# An antibody Fv against a helix-turn-helix regulator

The Fv covered a patch of helices and loops on a helix-turn-helix transcriptional regulator from Burkholderiaceae. This surface offered aliphatic side chains, exposed backbone and charges of both signs. All structures and binding effects described here were predicted, and none was measured.

Target sequence: MEPLSTWKDISARLKKVAQRYKETHEKTDVDLAAEIGVERGNLNHWLNGRRIPKVTEFVALCQLLGVDAADIIQPCSRGLDTDLHADALALRIARLSRDSVRKLEEFLIDQEKLSQISAAQNLDNDRRKKRA

Starting Fv: VH: EVQLQESGPSLVKPSQTLSLTCSVTGDSISSRGWSWIRKFPGNKLEYMGYIIYGGLSDYHPSLKSRISITRDTSKNQYYLQLNSVTTEDTATYYCARHGYDYWGQGTSVTVSS VL: DIVLTQSPATLSVTPGDSVSLSCRASQSIENELHWYQQKSHESPRLLIKYASTLQSGIPSRFSGSGSGTDFTLSINSVETEDFGMYFCQQVYDSDTTFGGGTKLEIK

Folding the sequences together gives this model.
């Protein structure tokens, strides 16, 4: 059983994913902050573990980065090595032509149909936070 | 080229809800953060809250029990609702793009019976 | 909330004078301070971001300096169009705050 994450653990995972996103999309921290809608300095503090974002800012960052907030907060033990393989795969995909990416997407859609039950369970567990 | 324009009532009675609209041209409200700020008599500026990526909103703690900020991306507008107003809510209300480089011209709201 | 204290509250000068406006933060905010000008019946105009970065279209007679808790907006050779209110804003905290302002007026 894995111990509960600290903010240092969470911010380190965010920083890693944010760095991957920036490299893949050729973007800076300034670009990323603007896309979320927050100040550059705030983003810097969050990613370096110096300050905890508001829940809404954390969720918005995770949505933009294309990651599940729950996995950033407390990753599943079964998926421990998956991030290293996903990072390497993402870099290889980023170098492909648009036509090759399109063909890869078609292949992935077919594979996702085969794992439809798992996707449905993840959707049922995904709860959206509402704020007023 | 980016322009923001506030609209709404200039007079609201105590205990009612203040509703304001910010209309944005020259930028998409879905791609940035957008704030509401008010200026009280006596030149005090107060940040109220924002709406950011994914339509998520956050509010200054002093207002969170009675404020709502929402958007309609098809109209390129975002909105302020402030419930249960008192005379202390009399102010000029501004919409602003996050980064605070573009502001609306402001709309004066008086809360009076 | 982080409190910003601007001084002086009012500064009376003759066009051509050089002036400095002060903003002091209640805690370190690194360089995460913006400066605005607001004239009567107008919206705030962003002059400087992050203590010292002059914004496009702002005259070079404006400059900003400082870090930590003490910040200064300087206007070299004040012109008649410069009279009005000046505000500082901290963006260190997501709950951003503004100073009480300095009124720059003609002597």
């Amino acid at each position: 059983m894995e111990p509960l994450s600290t903010w240092k653990d969470i911010s380190a995972r965010l920083k890693k994913v944010a760095q991957r996103y920036k490299e893949t999309h050729e973007k800076t921290d300034v670009d990323l902050a603007a896309e979320i809608g927050v100040e550059r300095g705030n983003l810097n503090h969050w990613l370096n573990g110096r300050r905890i974002p508001k829940v809404t800012e954390f969720v918005a960052l995770c949505q933009l980065l294309g990651v599940d907030a729950a996995d950033i907060i407390q990753p599943c033990s079964r998926g421990l090595d998956t991030d290293l393989h996903a990072d390497a795969l993402a870099l290889r995909i980023a170098r492909l032509s648009r036509d090759s990416v399109r063909k890869l997407e078609e292949f992935l859609i077919d594979q996702e149909k085969l794992s439809q039950i798992s996707a449905a369970q993840n959707l049922d567990n995904d709860r959206r936070k509402k704020r007023a | 080229e980016v322009q923001l324009q506030e609209s709404g009532p200039s007079l609201v009675k105590p205990s009612q809800t203040l509703s304001l609209t910010c209309s944005v041209t020259g930028d998409s409200i879905s791609s940035r953060g957008w704030s509401w700020i008010r200026k009280f008599p006596g030149n005090k500026l107060e940040y109220m809250g924002y709406i950011i990526y994914g339509g998520l909103s956050d509010y200054h703690p002093s207002l969170k029990s009675r404020i709502s900020i929402t958007r309609d991306t098809s109209k390129n507008q975002y909105y302020l609702q402030l419930n249960s107003v008192t005379t202390e809510d009399t102010a000029t209300y501004y919409c602003a793009r996050h980064g605070y480089d573009y502001w609306g011209q402001g709309t004066s709201v008086t809360v009076s019976s | 909330d982080i409190v910003l204290t601007q001084s002086p509250a009012t500064l009376s000068v003759t066009p051509g004078d050089s002036v400095s406006l002060s903003c002091r933060a209640s805690q370190s905010i690194e360089n995460e301070l913006h400066w605005y000008q607001q004239k009567s019946h107008e919206s705030p105009r962003l002059l400087i971001k992050y203590a010292s970065t002059l914004q496009s279209g702002i005259p070079s007679r404006f400059s900003g300096s400082g870090s930590g808790t003490d910040f200064t907006l300087s206007i070299n050779s004040v012109e008649t169009e410069d009279f009005g209110m000046y505000f500082c804003q901290q963006v260190y905290d997501s709950d951003t705050t503004f100073g009480g302002g300095t009124k720059l007026e003609i002597k």

Numbering is sequential along each chain. Binder residues carry VH or VL, and all others belong to the target. Each mutant was compared with the parent sequence, meaning the best design up to that point.

## Around target E39, T56 and E57

The first mutant carried VL Y50N + VL S94Y, and predicted binding dropped sharply. VL Y50 had hydrogen-bonded to target E39, and VL S94 to E57. The mutant could not be placed reliably on the target. Disturbing both glutamate partners may have been the cause, though neither edit was tested alone.

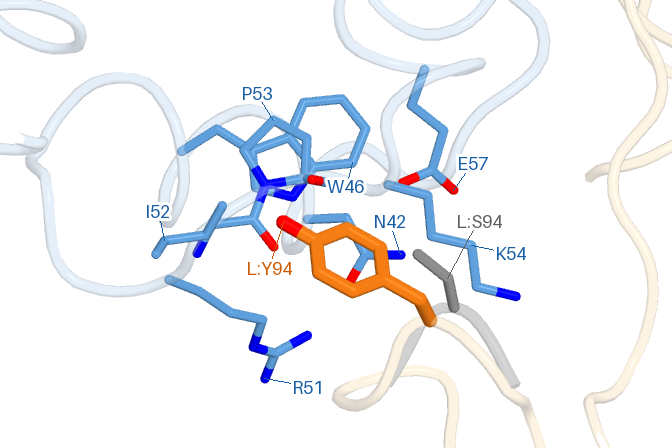
VL S94Y near target N42, K54 and E57, with the old side chain gray, the new one orange and target residues blue. The close-ups each come from a single predicted structure, whose polar contacts are dashed; only those that persist from model to model count as bonds in the text.

Against the parent sequence, VH S57A roughly tied on predicted affinity. Serine and alanine both only grazed target T56, so the hydroxyl seemed to contribute little. The binder shifted on the target, and the edit was not kept.

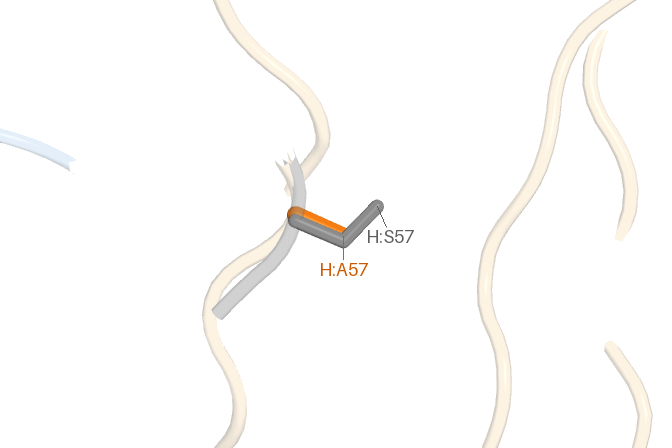
VH S57A, with no target residue close enough to be drawn.

With VH G99T + VL S94A, the modelled complex appeared far less stable than that of the parent sequence. VH G99 had scarcely met target E39, whereas VL S94 had hydrogen-bonded to E57. No dependable binding mode emerged. Alanine cannot make that side-chain bond, but the branched threonine could also have contributed.

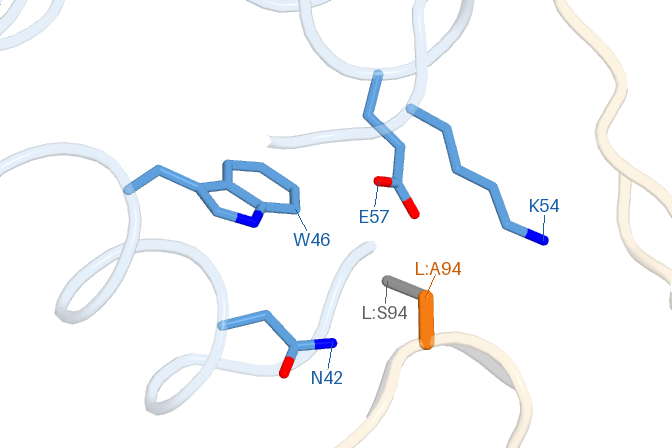
VL S94A near target N42, W46, K54 and E57.

## CDR-H2 and the CDR3 loops

The affinity of VH Y53T + VH Y100K was estimated to be far below that of the parent sequence. VH Y53 had lain against target I36, Q63 and L64 and shared a backbone hydrogen bond with I36, while VH Y100 only brushed E39. The mutant's placement was uncertain. Losing the broad ring of VH Y53 was a plausible cause, inseparable here from the new lysine.

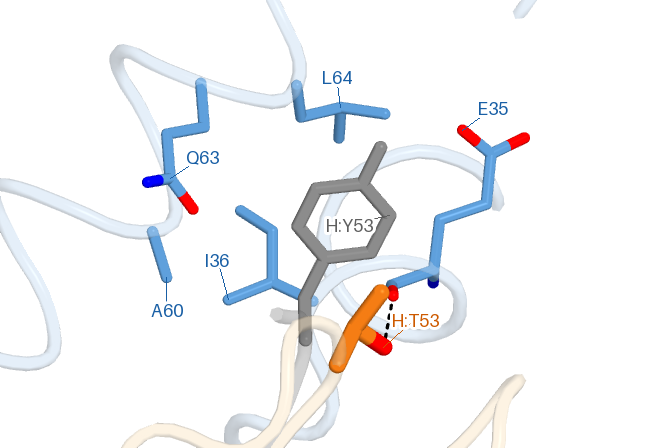
VH Y53T near target I36, Q63 and L64.

Next came VH G54I + VH L56F, and modelled binding fell steeply. VH L56 had rested on target V59 and A60, with VH G54 just reaching Q63. No convincing complex was predicted. Isoleucine may have crowded a turn that needed glycine, but the two edits could not be judged separately.

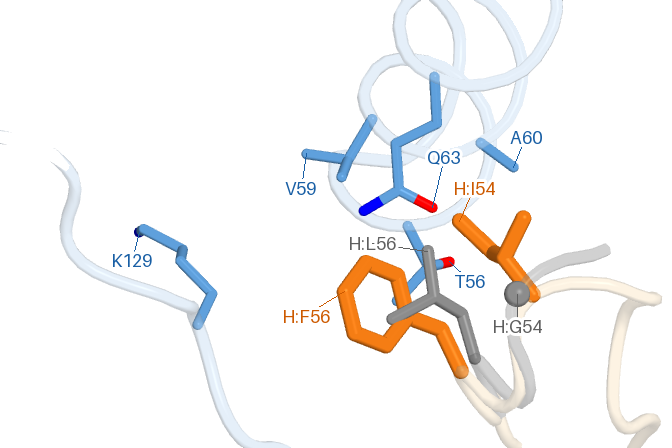
VH G54I + VH L56F near target V59, A60 and Q63.

VH G99R drew about level with the parent sequence on predicted affinity and was not kept. Glycine had hardly touched target E39, whereas arginine leaned on A34 as the binder shifted. The position apparently tolerated a long side chain without profiting from it.

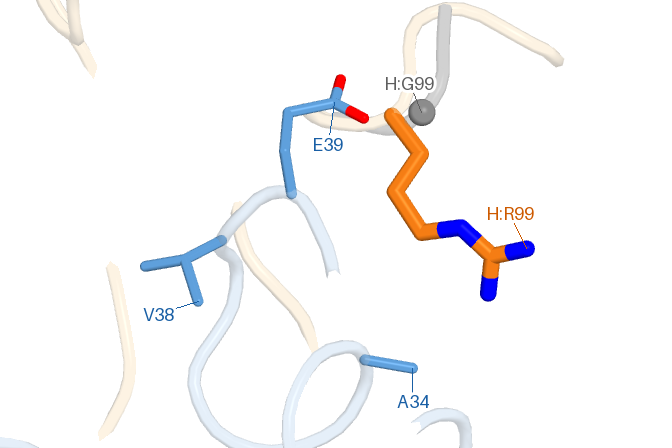
VH G99R near target A34, V38 and E39.

Carrying VH L56Y + VL Y92G, the modelled complex appeared more stable, and this mutant became the parent sequence. VH Y56 kept the leucine's contacts with target V59 and A60 and added a hydrogen bond to Q63. VL G92 gave up packing against R51 but retained the backbone hydrogen bond to it. The binder also shifted, and VH H98 gained a bond to the G37 backbone. The new bonds may explain the gain, though neither edit could take sole credit.

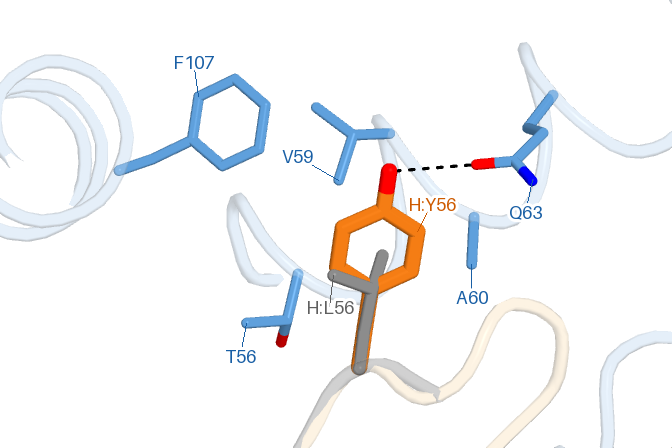
VH L56Y near target T56, V59, A60 and Q63.

The estimated affinity of VL V91H was far lower than that of the new parent sequence. Histidine kept the valine's packing against target E39 and added a hydrogen bond to it, plus a backbone bond to N42. However, the binder moved, VH D58 lost its contacts with T56, and VH H98 lost its bond to G37. Fitting the larger side chain seemed to cost more than the local bonds repaid.

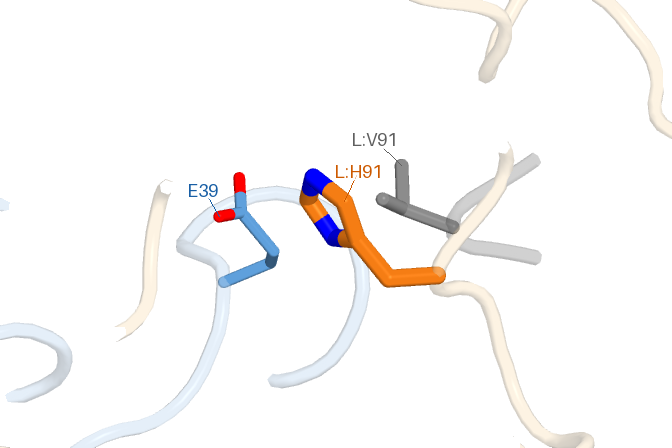
VL V91H beside target E39.

With VH Y53I, predicted binding dropped. Isoleucine preserved the backbone bond and packing with target I36 and touched A60, but no longer reached Q63 or L64. New contacts from VH G99 and VH Y100 to E39 did not compensate, suggesting that the tyrosine's reach mattered.

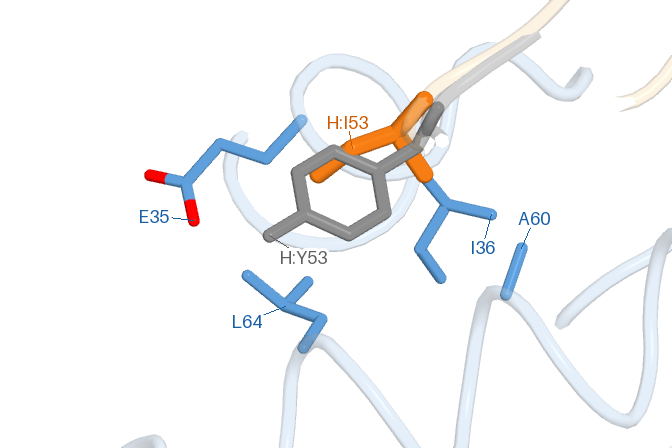
VH Y53I near target I36, A60 and L64.

## The VH loops at target A34, G37 and Q63

Against the parent sequence, VH S31D won on predicted affinity and was carried forward. Both serine and aspartate only skimmed target A34 and E35. Elsewhere, VH I52 lost its packing against I36, and VH D58 its contacts with T56. These contacts did not explain the gain.

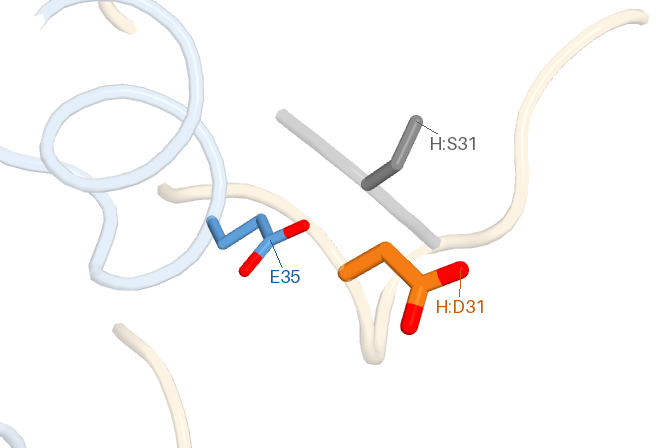
VH S31D beside target E35.

With VH R32H, the computed complex appeared much less stable than that of the parent sequence. Arginine had pressed against target A34, whereas histidine only grazed A34 and G37. The contacts just lost by VH I52 and VH D58 returned without rescuing the mutant. The arginine's length or charge probably mattered on this acidic stretch of the target.

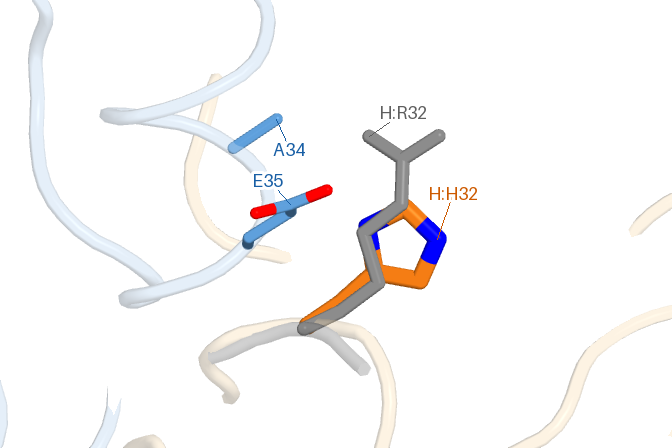
VH R32H near target A34 and E35.

The affinity of VH Y56F was estimated to be lower than that of the parent sequence. Phenylalanine still covered target T56, V59 and A60 but could not hydrogen-bond to Q63. Since only the hydroxyl had been removed, this comparison supported a real contribution from that bond in the model.

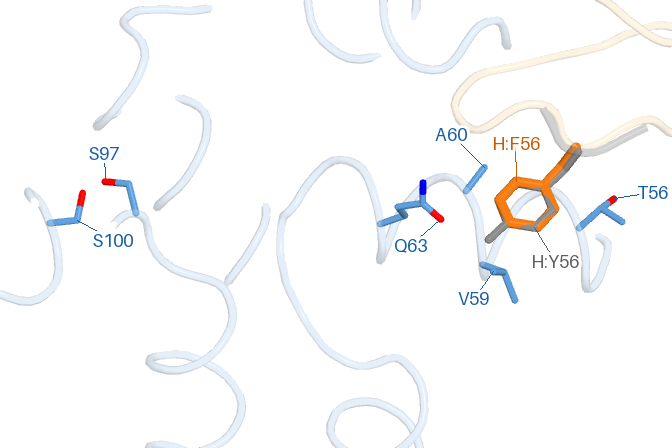
VH Y56F near target T56, V59, A60 and Q63.

Next came VH H98N, and predicted binding rose greatly, making this mutant the parent sequence. Like histidine, asparagine sat against target G37 and hydrogen-bonded to its backbone. A compact amide may fit better against exposed backbone, but the unchanged contacts left the size of the gain unexplained.

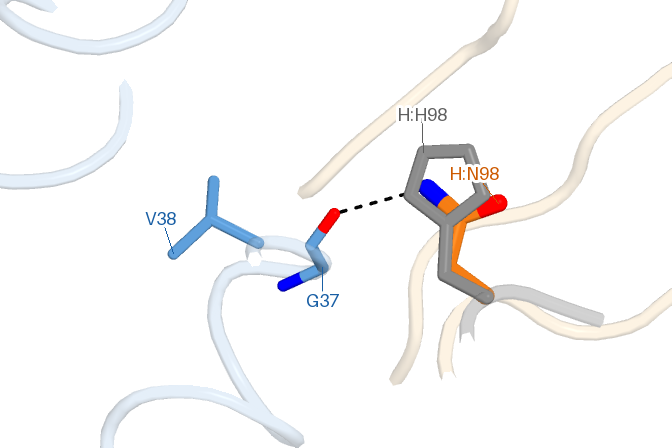
VH H98N near target G37 and V38.

## Facing target G37, E39 and E57

VL V91R lost heavily to the parent sequence on predicted affinity. Arginine kept the packing against target E39 and added a salt bridge. Yet VL H34 lost its hydrogen bond to E39, and VL Y50 lost those to the R40 and G41 backbone. As with histidine here, a larger polar residue apparently gained a local interaction at the expense of others.

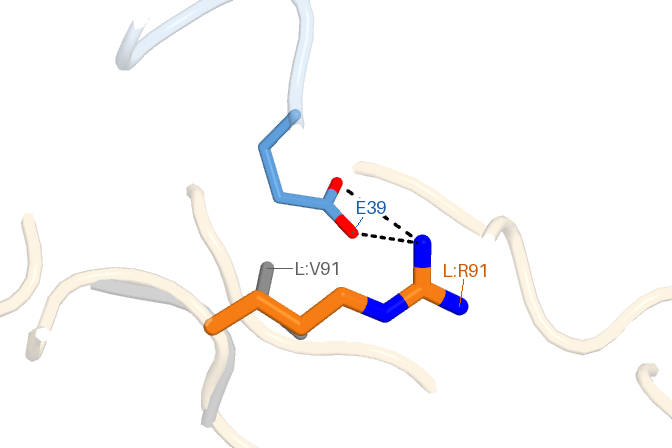
VL V91R beside target E39.

Carrying VH Y50F, the modelled complex appeared far less stable than that of the parent sequence. Tyrosine had hydrogen-bonded to target T56 and E57 and rested against E57. Phenylalanine held no lasting contact, the binder shifted, and VH Y53 came away from A60. The hydroxyl therefore seemed to help position the Fv.

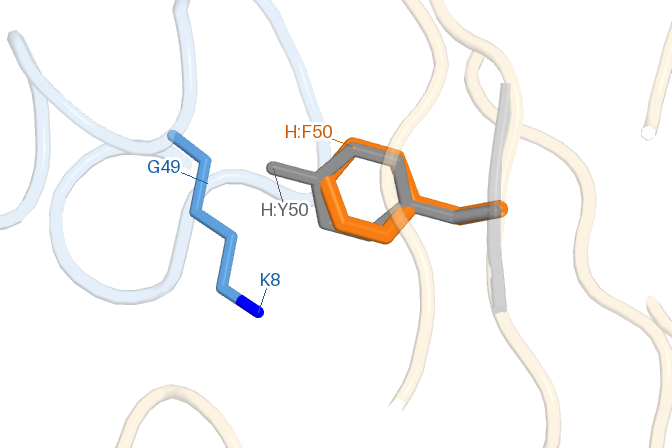
VH Y50F with target K8 and G49.

The estimated affinity of VH I52V was far below that of the parent sequence. Isoleucine had spanned target G37, E57 and A60, while valine reached only G37. Removing one carbon probably left a gap in a closely fitted spot.

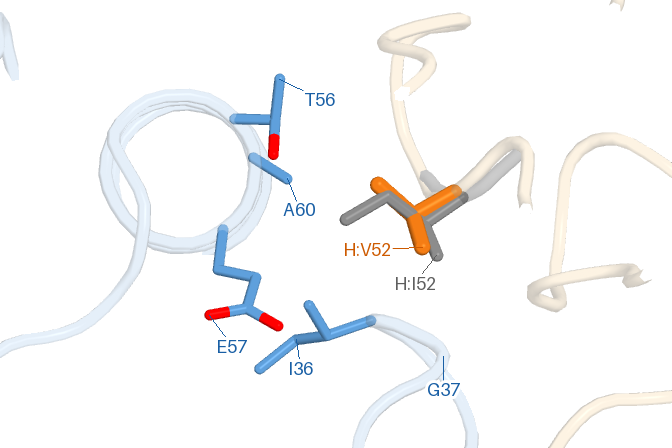
VH I52V near target G37, E57 and A60.

With VH G33S, predicted binding dropped sharply. Glycine had made only glancing contact with target A34, I36 and G37, and the serine mutant could not be positioned with confidence. There may have been no room for even a small side chain.

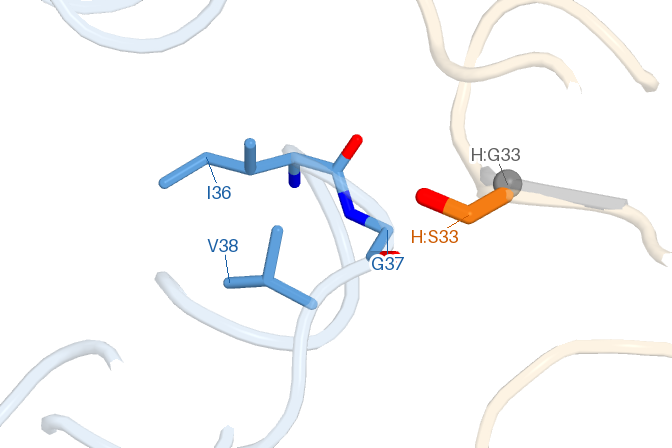
VH G33S near target I36, G37 and V38.

## The whole interface

The best design carried VH S31D + VH L56Y + VH H98N + VL Y92G and was predicted to bind far better than the starting Fv, through a confidently modelled interface.

Final Fv: VH: EVQLQESGPSLVKPSQTLSLTCSVTGDSISDRGWSWIRKFPGNKLEYMGYIIYGGYSDYHPSLKSRISITRDTSKNQYYLQLNSVTTEDTATYYCARNGYDYWGQGTSVTVSS VL: DIVLTQSPATLSVTPGDSVSLSCRASQSIENELHWYQQKSHESPRLLIKYASTLQSGIPSRFSGSGSGTDFTLSINSVETEDFGMYFCQQVGDSDTTFGGGTKLEIK

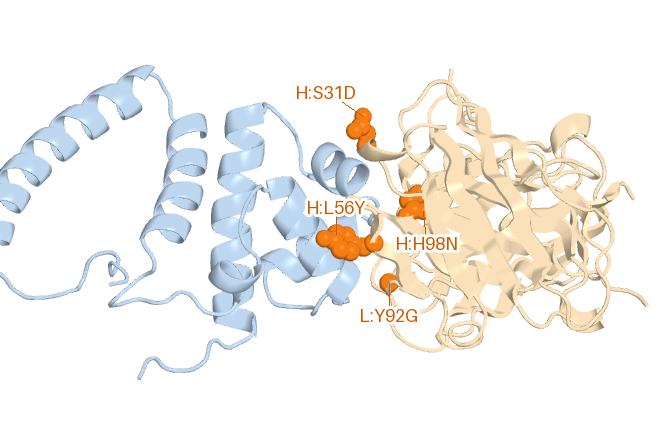
The final complex, with the target pale blue, the binder pale orange and side chains that differ from the start as orange spheres.

On the target's helices, the predictions favored a closely fitted CDR-H2: isoleucine at VH 52, a broad tyrosine ring at VH 53, and tyrosines at VH 50 and VH 56 whose hydroxyls reached T56, E57 and Q63. Near A34 and G37, they favored aspartate at VH 31, arginine at VH 32, glycine at VH 33 and especially asparagine at VH 98.

The favored design also gave the target's charges suitable partners. VL H34 and VL Y50 hydrogen-bonded to E39, and VL S94 to E57. VH D58 and VL D95 paired with K54, and VL E30 and VL E32 with R51, although none of these residues was tested alone. The predictions argued against replacing the compact valine at VL 91 with a large polar residue, removing bonded hydroxyls, or shortening side chains that packed against the helices.